# Nanobody binding to a Thiohalophilus HPt domain

The target is the HPt (histidine-containing phosphotransfer) domain-containing protein from Thiohalophilus.

Target sequence: MAENSSSTDNRALLDKDQALEQAGGSESLARELFGMLLDDLPVLRQQLQQAIADDRADAMWDHAHKLYGSTVYCGVPALREAARAMEECIKQQNKAELTACFAQLAAEIERLLEQGPQLTEQLRRDE

Starting nanobody (numbered sequentially, not by an antibody scheme): QVQLQESGGGLVQAGGSLRLSCAASGNSISNSAMGWYRQAPGKEREFVAAILRYDNTYYADSVKGRFTISRDNAKNTVYLQMNSLKPEDTAVYYCASILSGYWGQGTQVTVSS

In silico complex, binder last:
């Protein structure tokens, strides 16, 4: 019986301190970058999904790497880890595994989009 | 694909000025979050300045009032005007497309006292 892997993944959807640090201490910059990330995620998801459907390894890597890069500066550790895991799945080139990895990444994207407005408010000092 | 190439680095005396340029090729930067980061020897990379869509600008506290980031959309180029330079500003300066994960190779700025 496998251990519950969700209990070992305590990464937050948003880490306010990390987001502020990566934005040079600016709450307004951190909020703006986070808002731009939320705007970009649906397109990035569709592009990666399409590359997987087309079985284009170079495109898969390019889109996954861009998605990972977009998460580095926004304090989104759960999504960042899912994007990193997706990159690893692509390196292994197992088609069935790619579908499962993408499903997990897509789920994290959806969680972030659903909570986006509430999380944006957390980037204010008194939240 | 976006390729970023920095230029304008060099050696300058404290109190002097330099203007860094970051020429982008491939895609337009007009709606992108563009920034400058720097890394001194033995230190982690740190944020310097950003320009977002609608030309809203942001600066690290250590450079406010001395550095100005700007963008020329017609030339697809981002600039960093650095005035009143201090030895502490010595670093490799990197241009970045922040939410696309593209980085330039860096340009060295050395400020001598």
């Amino acid at each position: 019986m496998a251990e519950n892997s969700s209990s070992t993944d305590n990464r937050a959807l948003l880490d306010k301190d990390q987001a502020l640090e990566q934005a040079g201490g600016s709450e307004s910059l951190a909020r703006e970058l986070f808002g731009m990330l939320l705007d970009d995620l649906p397109v990035l998801r569709q592009q990666l999904q399409q590359a997987i459907a087309d079985d284009r390894a170079d495109a898969m890597w390019d889109h996954a790497h861009k998605l990972y890069g977009s998460t580095v500066y926004c304090g989104v550790p759960a999504l960042r880890e899912a994007a990193r895991a997706m990159e690893e799945c692509i390196k292994q080139q197992n088609k069935a595994e790619l579908t499962a990895c993408f499903a997990q990444l897509a789920a994290e994207i959806e969680r972030l989009l659903e909570q986006g407005p509430q999380l944006t408010e957390q980037l204010r000092r008194d939240e | 694909q976006v390729q970023l190439q920095e230029s304008g680095g060099g050696l300058v005396q404290a109190g002097g000025s330099l203007r860094l340029s970051c020429a982008a090729s491939g895609n337009s930067i007009s709606n992108s979050a563009m920034g400058w980061y720097r890394q001194a020897p033995g230190k982690e990379r740190e944020f310097v300045a950003a320009i977002l869509r609608y030309d809203n600008t942001y600066y690290a506290d250590s450079v406010k009032g001395r550095f100005t980031i700007s963008r020329d959309n017609a030339k697809n180029t981002v600039y960093l005007q650095m005035n009143s330079l201090k030895p502490e500003d010595t670093a490799v300066y990197y241009c970045a497309s922040i939410l696309s994960g593209y980085w330039g190779q860096g340009t060295q700025v050395t400020v001598s006292s």

All structures and binding effects described here are computed predictions rather than measurements.

## The binder loops facing target L33 and M36

Round 1 makes four substitutions in the starting nanobody, S32I, L52Y, I98F and S100Q, and predicted affinity decreases sharply. Binder S32 and S100 have no consistent contact to lose. However, L52 in CDR2 rests against target L29, E32 and M36, and I98 in CDR3 meets target L33 and Y73. Aromatic rings at these two sites may crowd a largely nonpolar surface, but the variant cannot be placed reliably on the target and no single substitution can be blamed. The starting sequence remains the working design.

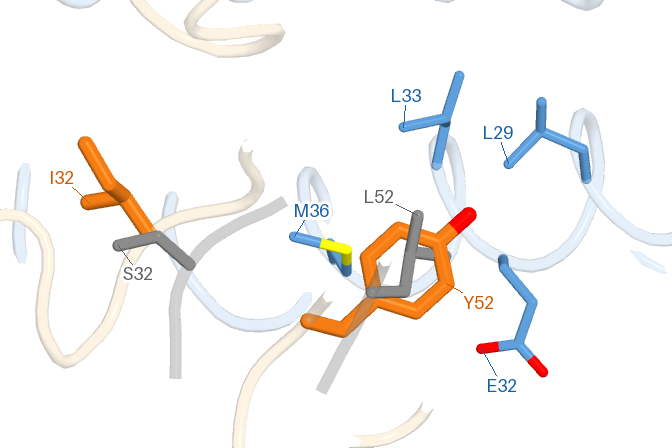
L52Y and S32I near target L29, E32, L33 and M36, with old side chains in gray, new ones in orange and target residues in blue. Only one of the repeated predictions is pictured each time, with dashes for its possible hydrogen bonds; a bond that most other predictions lack is treated as absent in the text.

Round 2 pairs L99W with G101T, and predicted binding is weaker. Binder L99 lies against target L33 and M36, while G101 only grazes target G69. Both replacements add bulk to CDR3, perhaps more than it can hold against these helices, although the modelled complex is too uncertain to show this. Neither is kept.

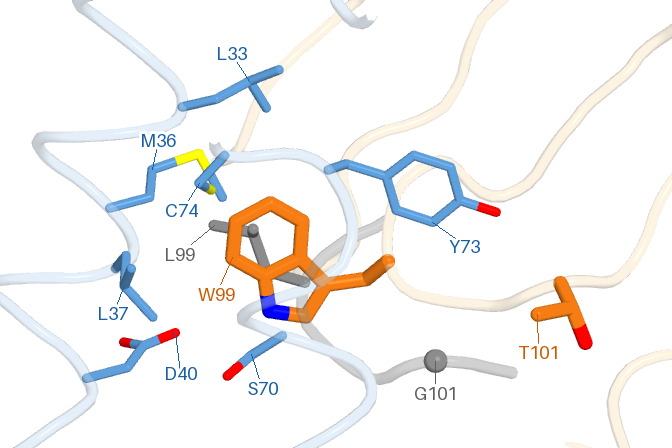
L99W and G101T with target L33, M36, S70 and Y73.

Round 3 combines A33Y, L52I, L99N and S100T, which scores below the working design in predicted binding. Binder A33, L52 and L99 all touch target M36, so much of that methionine's environment changes at once: a methyl becomes a large ring, a branch point moves, and a nonpolar side chain becomes an amide. Any of these could spoil the fit. No dependable binding mode emerges, and the set is dropped.

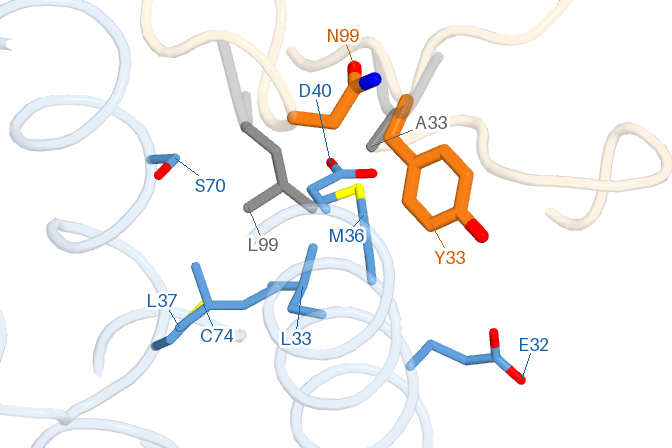
L99N and A33Y around target L33 and M36.

Round 4 tests L99A alone and gives a large predicted loss. Alanine lacks the reach that lets leucine cover target L33 and M36, and the nanobody's position becomes uncertain. With isoleucine next door at 98, CDR3 appears to depend on this leucine for nonpolar contact. The working design is unchanged.

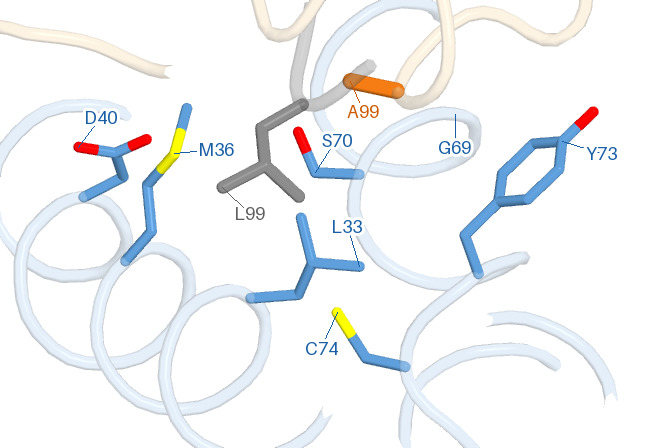
L99A beside target L33, M36 and S70.

Round 5 makes I98Y together with L99A, and predicted affinity increases. Binder Y98 meets target L33 and Y73, as isoleucine does. A99 only brushes target D40, K66 and S70, and binder L52 loses its contact with target M36 in this model.

The only difference from round 4 is I98Y, so the tyrosine accounts for the recovery. Its broad ring plausibly covers the target's leucine and tyrosine well enough to make L99 dispensable. Whether A99 itself helps alongside Y98 is not isolated. Both substitutions enter the working design.

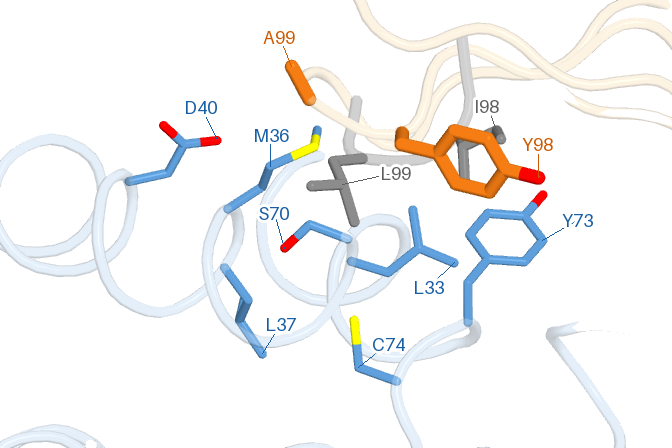
I98Y and L99A with target L33, M36, D40, S70 and Y73.

## The surfaces near target S28 and G69

In round 6, with Y58W in CDR2, predicted binding is improved. Binder Y58 sits against target S28 and L29. The tryptophan keeps the L29 contact, extends to target E32 and forms a hydrogen bond with target S28. An indole offers a wider ring face along with an NH donor, which likely suits this mixture of polar and nonpolar side chains. W58 is carried forward.

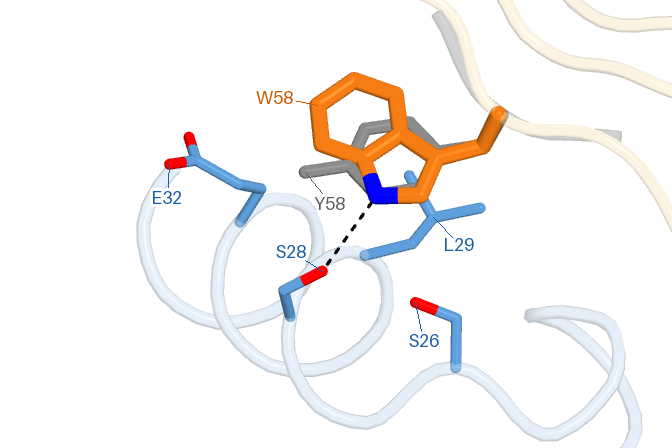
Y58W against target S26, S28, L29 and E32.

Round 7 introduces S100T, and predicted binding is essentially unchanged. Binder S100 skims target H65, K66 and G69, and threonine adds just a faint touch on target S70. Nearby, binder G101 gains a backbone-to-backbone hydrogen bond with target G69, and binder Y102 gains a hydrogen bond to target H65. These bonds bring no clear predicted benefit, so a richer set of modelled contacts need not mean a better design. The working design keeps serine.

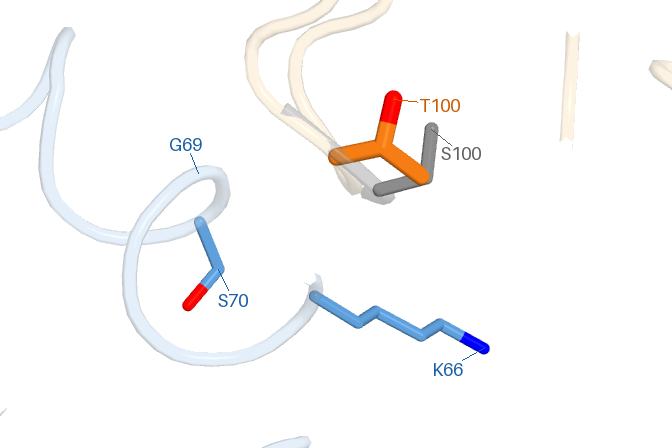
S100T next to target K66, G69 and S70.

Round 8 applies A50E, S97F, S100E and G101L, and the result is much weaker predicted binding. Binder A50 packs against target L29, an unpromising neighbor for a carboxylate. In CDR3, S97 lightly touches target Y73, S100 skims target H65, K66 and G69, and G101 lies along target G69, S70 and Y73. Light contact does not guarantee spare room, and larger side chains here may push the loop off the helix. The variant has no trustworthy placement with which to check either idea, and it is discarded.

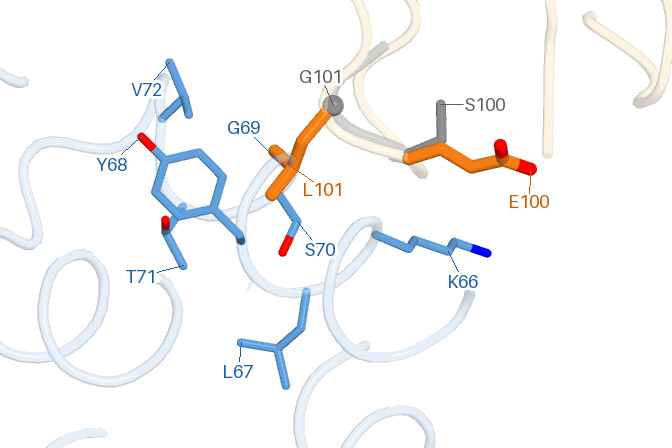
G101L and S100E, overlaid on the working design's pose, along target K66, G69 and S70.

Round 9 brings I29L, W58Y, Y98F and A99L, and predicted affinity decreases. Binder position 29 makes no steady contact in either form. Y58 touches target S28 and L29 and hydrogen-bonds to target E32, in place of the tryptophan's bond to target S28. F98 still meets target L33 and Y73, though it lacks the hydroxyl, and L99 reaches target M36. Binder R53 also gains contact with target M36, while binder Y102 leaves target H65.

Undoing the round 6 substitution is a plausible part of the loss, but the four effects cannot be separated. The extra packing on M36 does not compensate, and the working design stands.

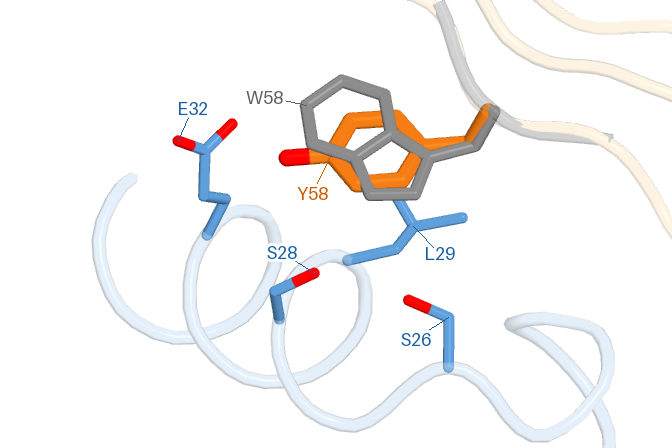
W58Y with target S26, S28, L29 and E32.

## CDR3 and CDR1 at the nonpolar center

In round 10, with Y98I alone, predicted binding is greatly reduced. The ring lying on target L33 and Y73 is removed, and the model no longer settles on a binding mode. This recreates the I98 and A99 pairing of round 4, now with W58 present. Isoleucine serves beside L99 in the starting design, but it seems too small to hold this patch beside alanine. Y98 stays.

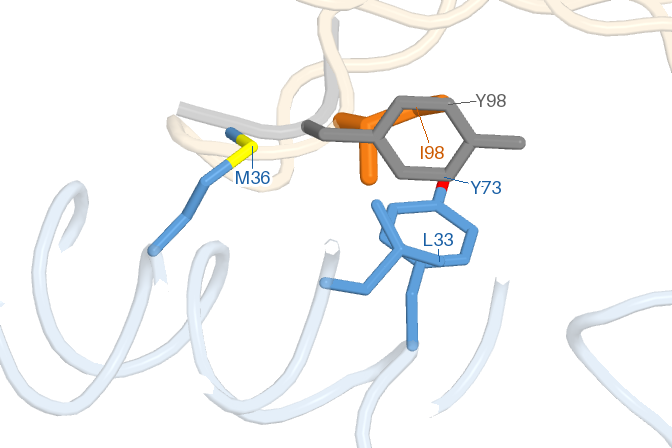
Y98I, overlaid on the working design's pose, near target L33, M36 and Y73.

Round 11 remakes CDR3 with S97E, A99P, S100R and Y102A, for a large predicted loss. Binder S97, A99 and S100 make only glancing contacts, whereas Y102 rests on target H65. Alanine removes that ring, proline restricts the backbone next to Y98, and arginine puts a positive charge near target K66. Each is a possible cause, but the predicted complex is too poorly defined to choose among them. None is retained.

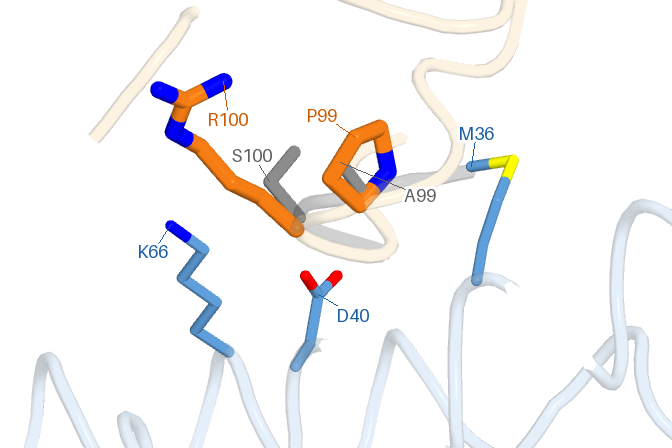
A99P and S100R, overlaid on the working design's pose, near target M36, D40 and K66.

Round 12 changes only CDR1, with A33I, and scores far below the working design in predicted binding. Binder A33 already touches target M36. Isoleucine might seem a good partner for methionine, yet the variant finds no convincing fit. The likely reading is that there is room for little more than a methyl group, which also agrees with the loss in round 3, where A33Y is among the substitutions. Alanine is kept.

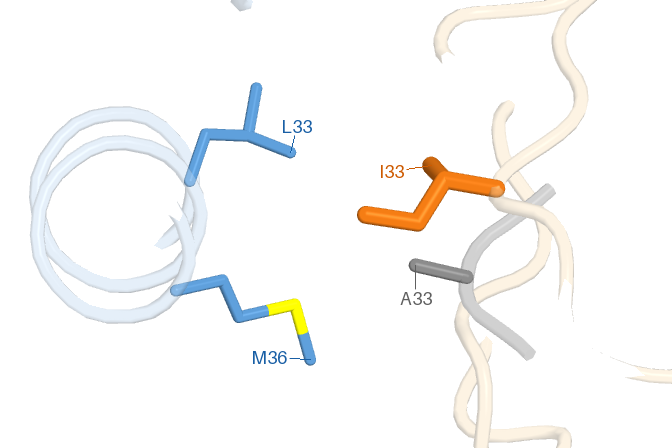
A33I facing target L33 and M36.

## Around target E32, K66 and Y73

With S28N, I29L, N56R and S100T in round 13, predicted binding is stronger. Binder positions 28 and 29 have no lasting target contact before or after. N56 has none either, but the longer, positively charged R56 forms a salt bridge with target E32. At position 100, the light touch of serine gives way to threonine packing against target K66.

The salt bridge is an attractive explanation, especially as S100T alone has little predicted effect in round 7. No variant isolates N56R, however, so the gain belongs to the group. All four substitutions join the working design.

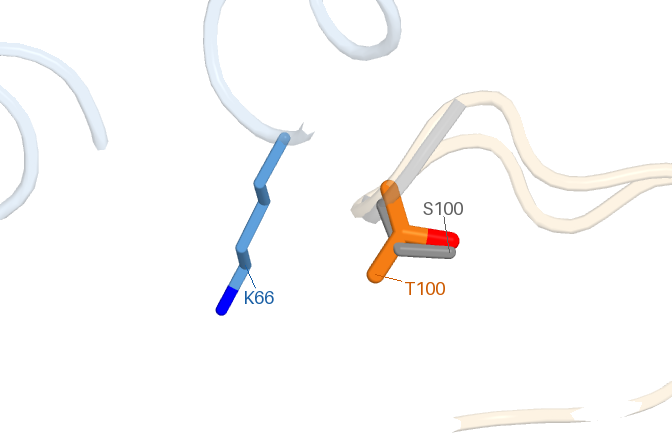
S100T beside target K66.

Round 14 tests Y98R, and predicted affinity decreases steeply. The arginine still lies against target L33 and Y73 and adds a hydrogen bond to the backbone of that tyrosine. Binder R53 gains packing on target M36 and a salt bridge with target D39, while binder T100 loses its packing on target K66. These contacts do not explain so large a drop. A flexible, charged side chain may simply be a poor replacement for a rigid ring in this nonpolar spot. The working design retains Y98.

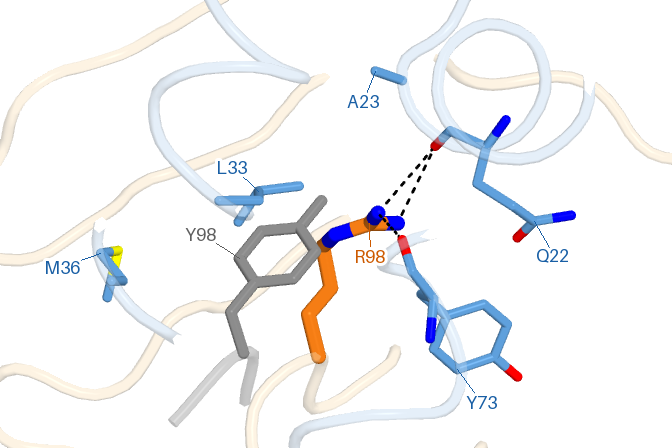
Y98R among target Q22, A23, L33, M36 and Y73.

Round 15 combines A50V, L52D, T100L and G101Q, and predicted binding is much reduced. Binder A50 and L52 both meet target L29, and L52 also contacts target E32 and M36. Aspartate would remove nonpolar surface there and bring a negative charge close to that glutamate. T100L replaces the side chain resting on target K66, and G101Q adds bulk where glycine skims target G69, S70 and Y73. With no reliable model of the complex, these remain inferences. The set is not adopted.

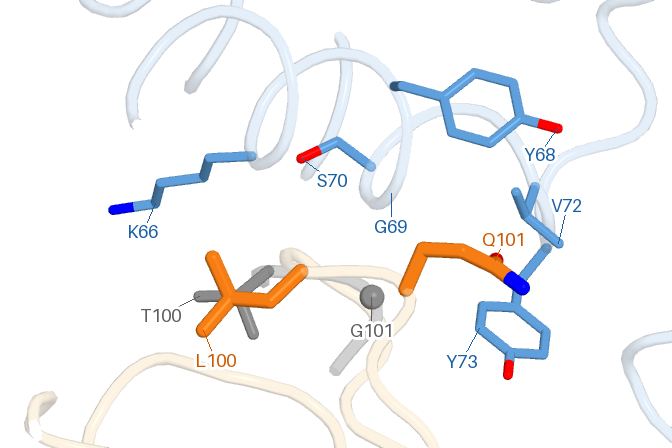
G101Q and T100L along target K66, G69, S70 and Y73.

Round 16 pairs A96L with A99G and produces a large predicted loss. Binder A96 packs against target Y73, but the larger leucine makes no steady target contact. G99 merely grazes target Y73, instead of target D40, K66 and S70 as alanine does. The changes suggest a shifted CDR3, whether from bulk at its base, the added flexibility of glycine, or both. Neither is carried forward.

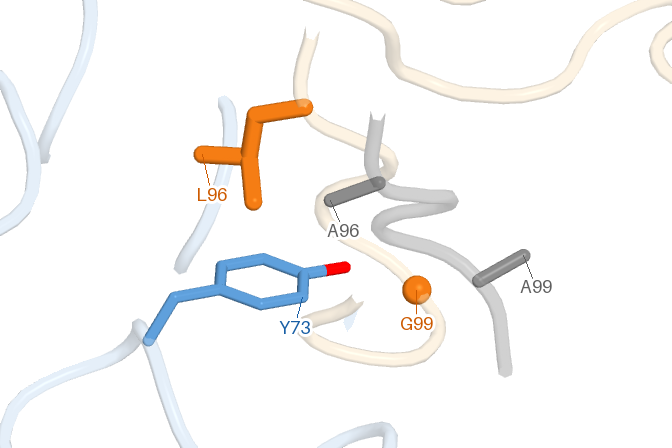
A99G and A96L near target Y73.

## The assembled interface

The best design overall is the one from round 13, carrying S28N, I29L, N56R, Y58W, I98Y, L99A and S100T. Its predicted binding is much stronger than that of the starting nanobody, and its interface is modelled with moderate confidence.

Final sequence: QVQLQESGGGLVQAGGSLRLSCAASGNNLSNSAMGWYRQAPGKEREFVAAILRYDRTWYADSVKGRFTISRDNAKNTVYLQMNSLKPEDTAVYYCASYATGYWGQGTQVTVSS

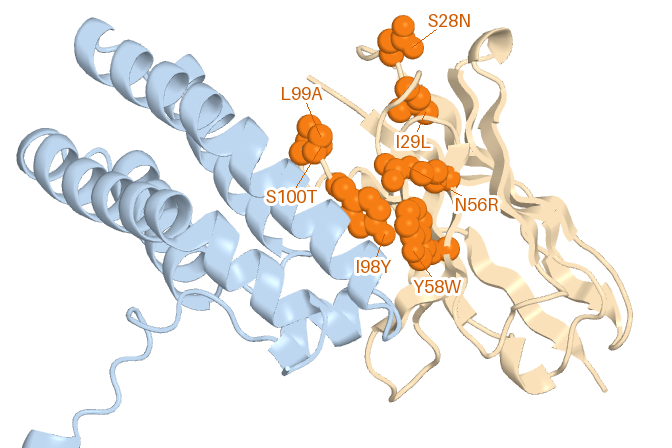
The whole final complex, with the target in pale blue, the binder in pale orange and side chains that differ from the start as orange spheres.

## What this target favors

The predictions favor aromatic rings at two binder sites: tyrosine at 98, on target L33 and Y73, and tryptophan at 58, on target L29 and E32 with a hydrogen bond to target S28. Position 98 must be read together with 99, since alanine at 99 is accepted beside tyrosine but not beside isoleucine.

They also favor a small side chain at binder 33, against target M36. The best design keeps A50 and L52 on target L29, A96 on target Y73, G101 along the target helix and Y102 on target H65. Replacing these accompanies predicted losses, though only in combinations. R56 opposite target E32 and T100 against target K66 are likewise supported only as part of a group.

The binder framework contributes too, although no round varies it. F47 covers target A23, G24 and L29, Y37 packs on target Y73, and both Y37 and R45 hydrogen-bond to target Q22. Binder E44 sits near the like-charged target E21, a possible weakness that remains untested.

The predictions argue against arginine at binder 98 and extra bulk at 33. With less certainty, they also disfavor acidic residues at 50 and 52 and larger side chains at 96, 97 and 101, where CDR3 runs close to the target.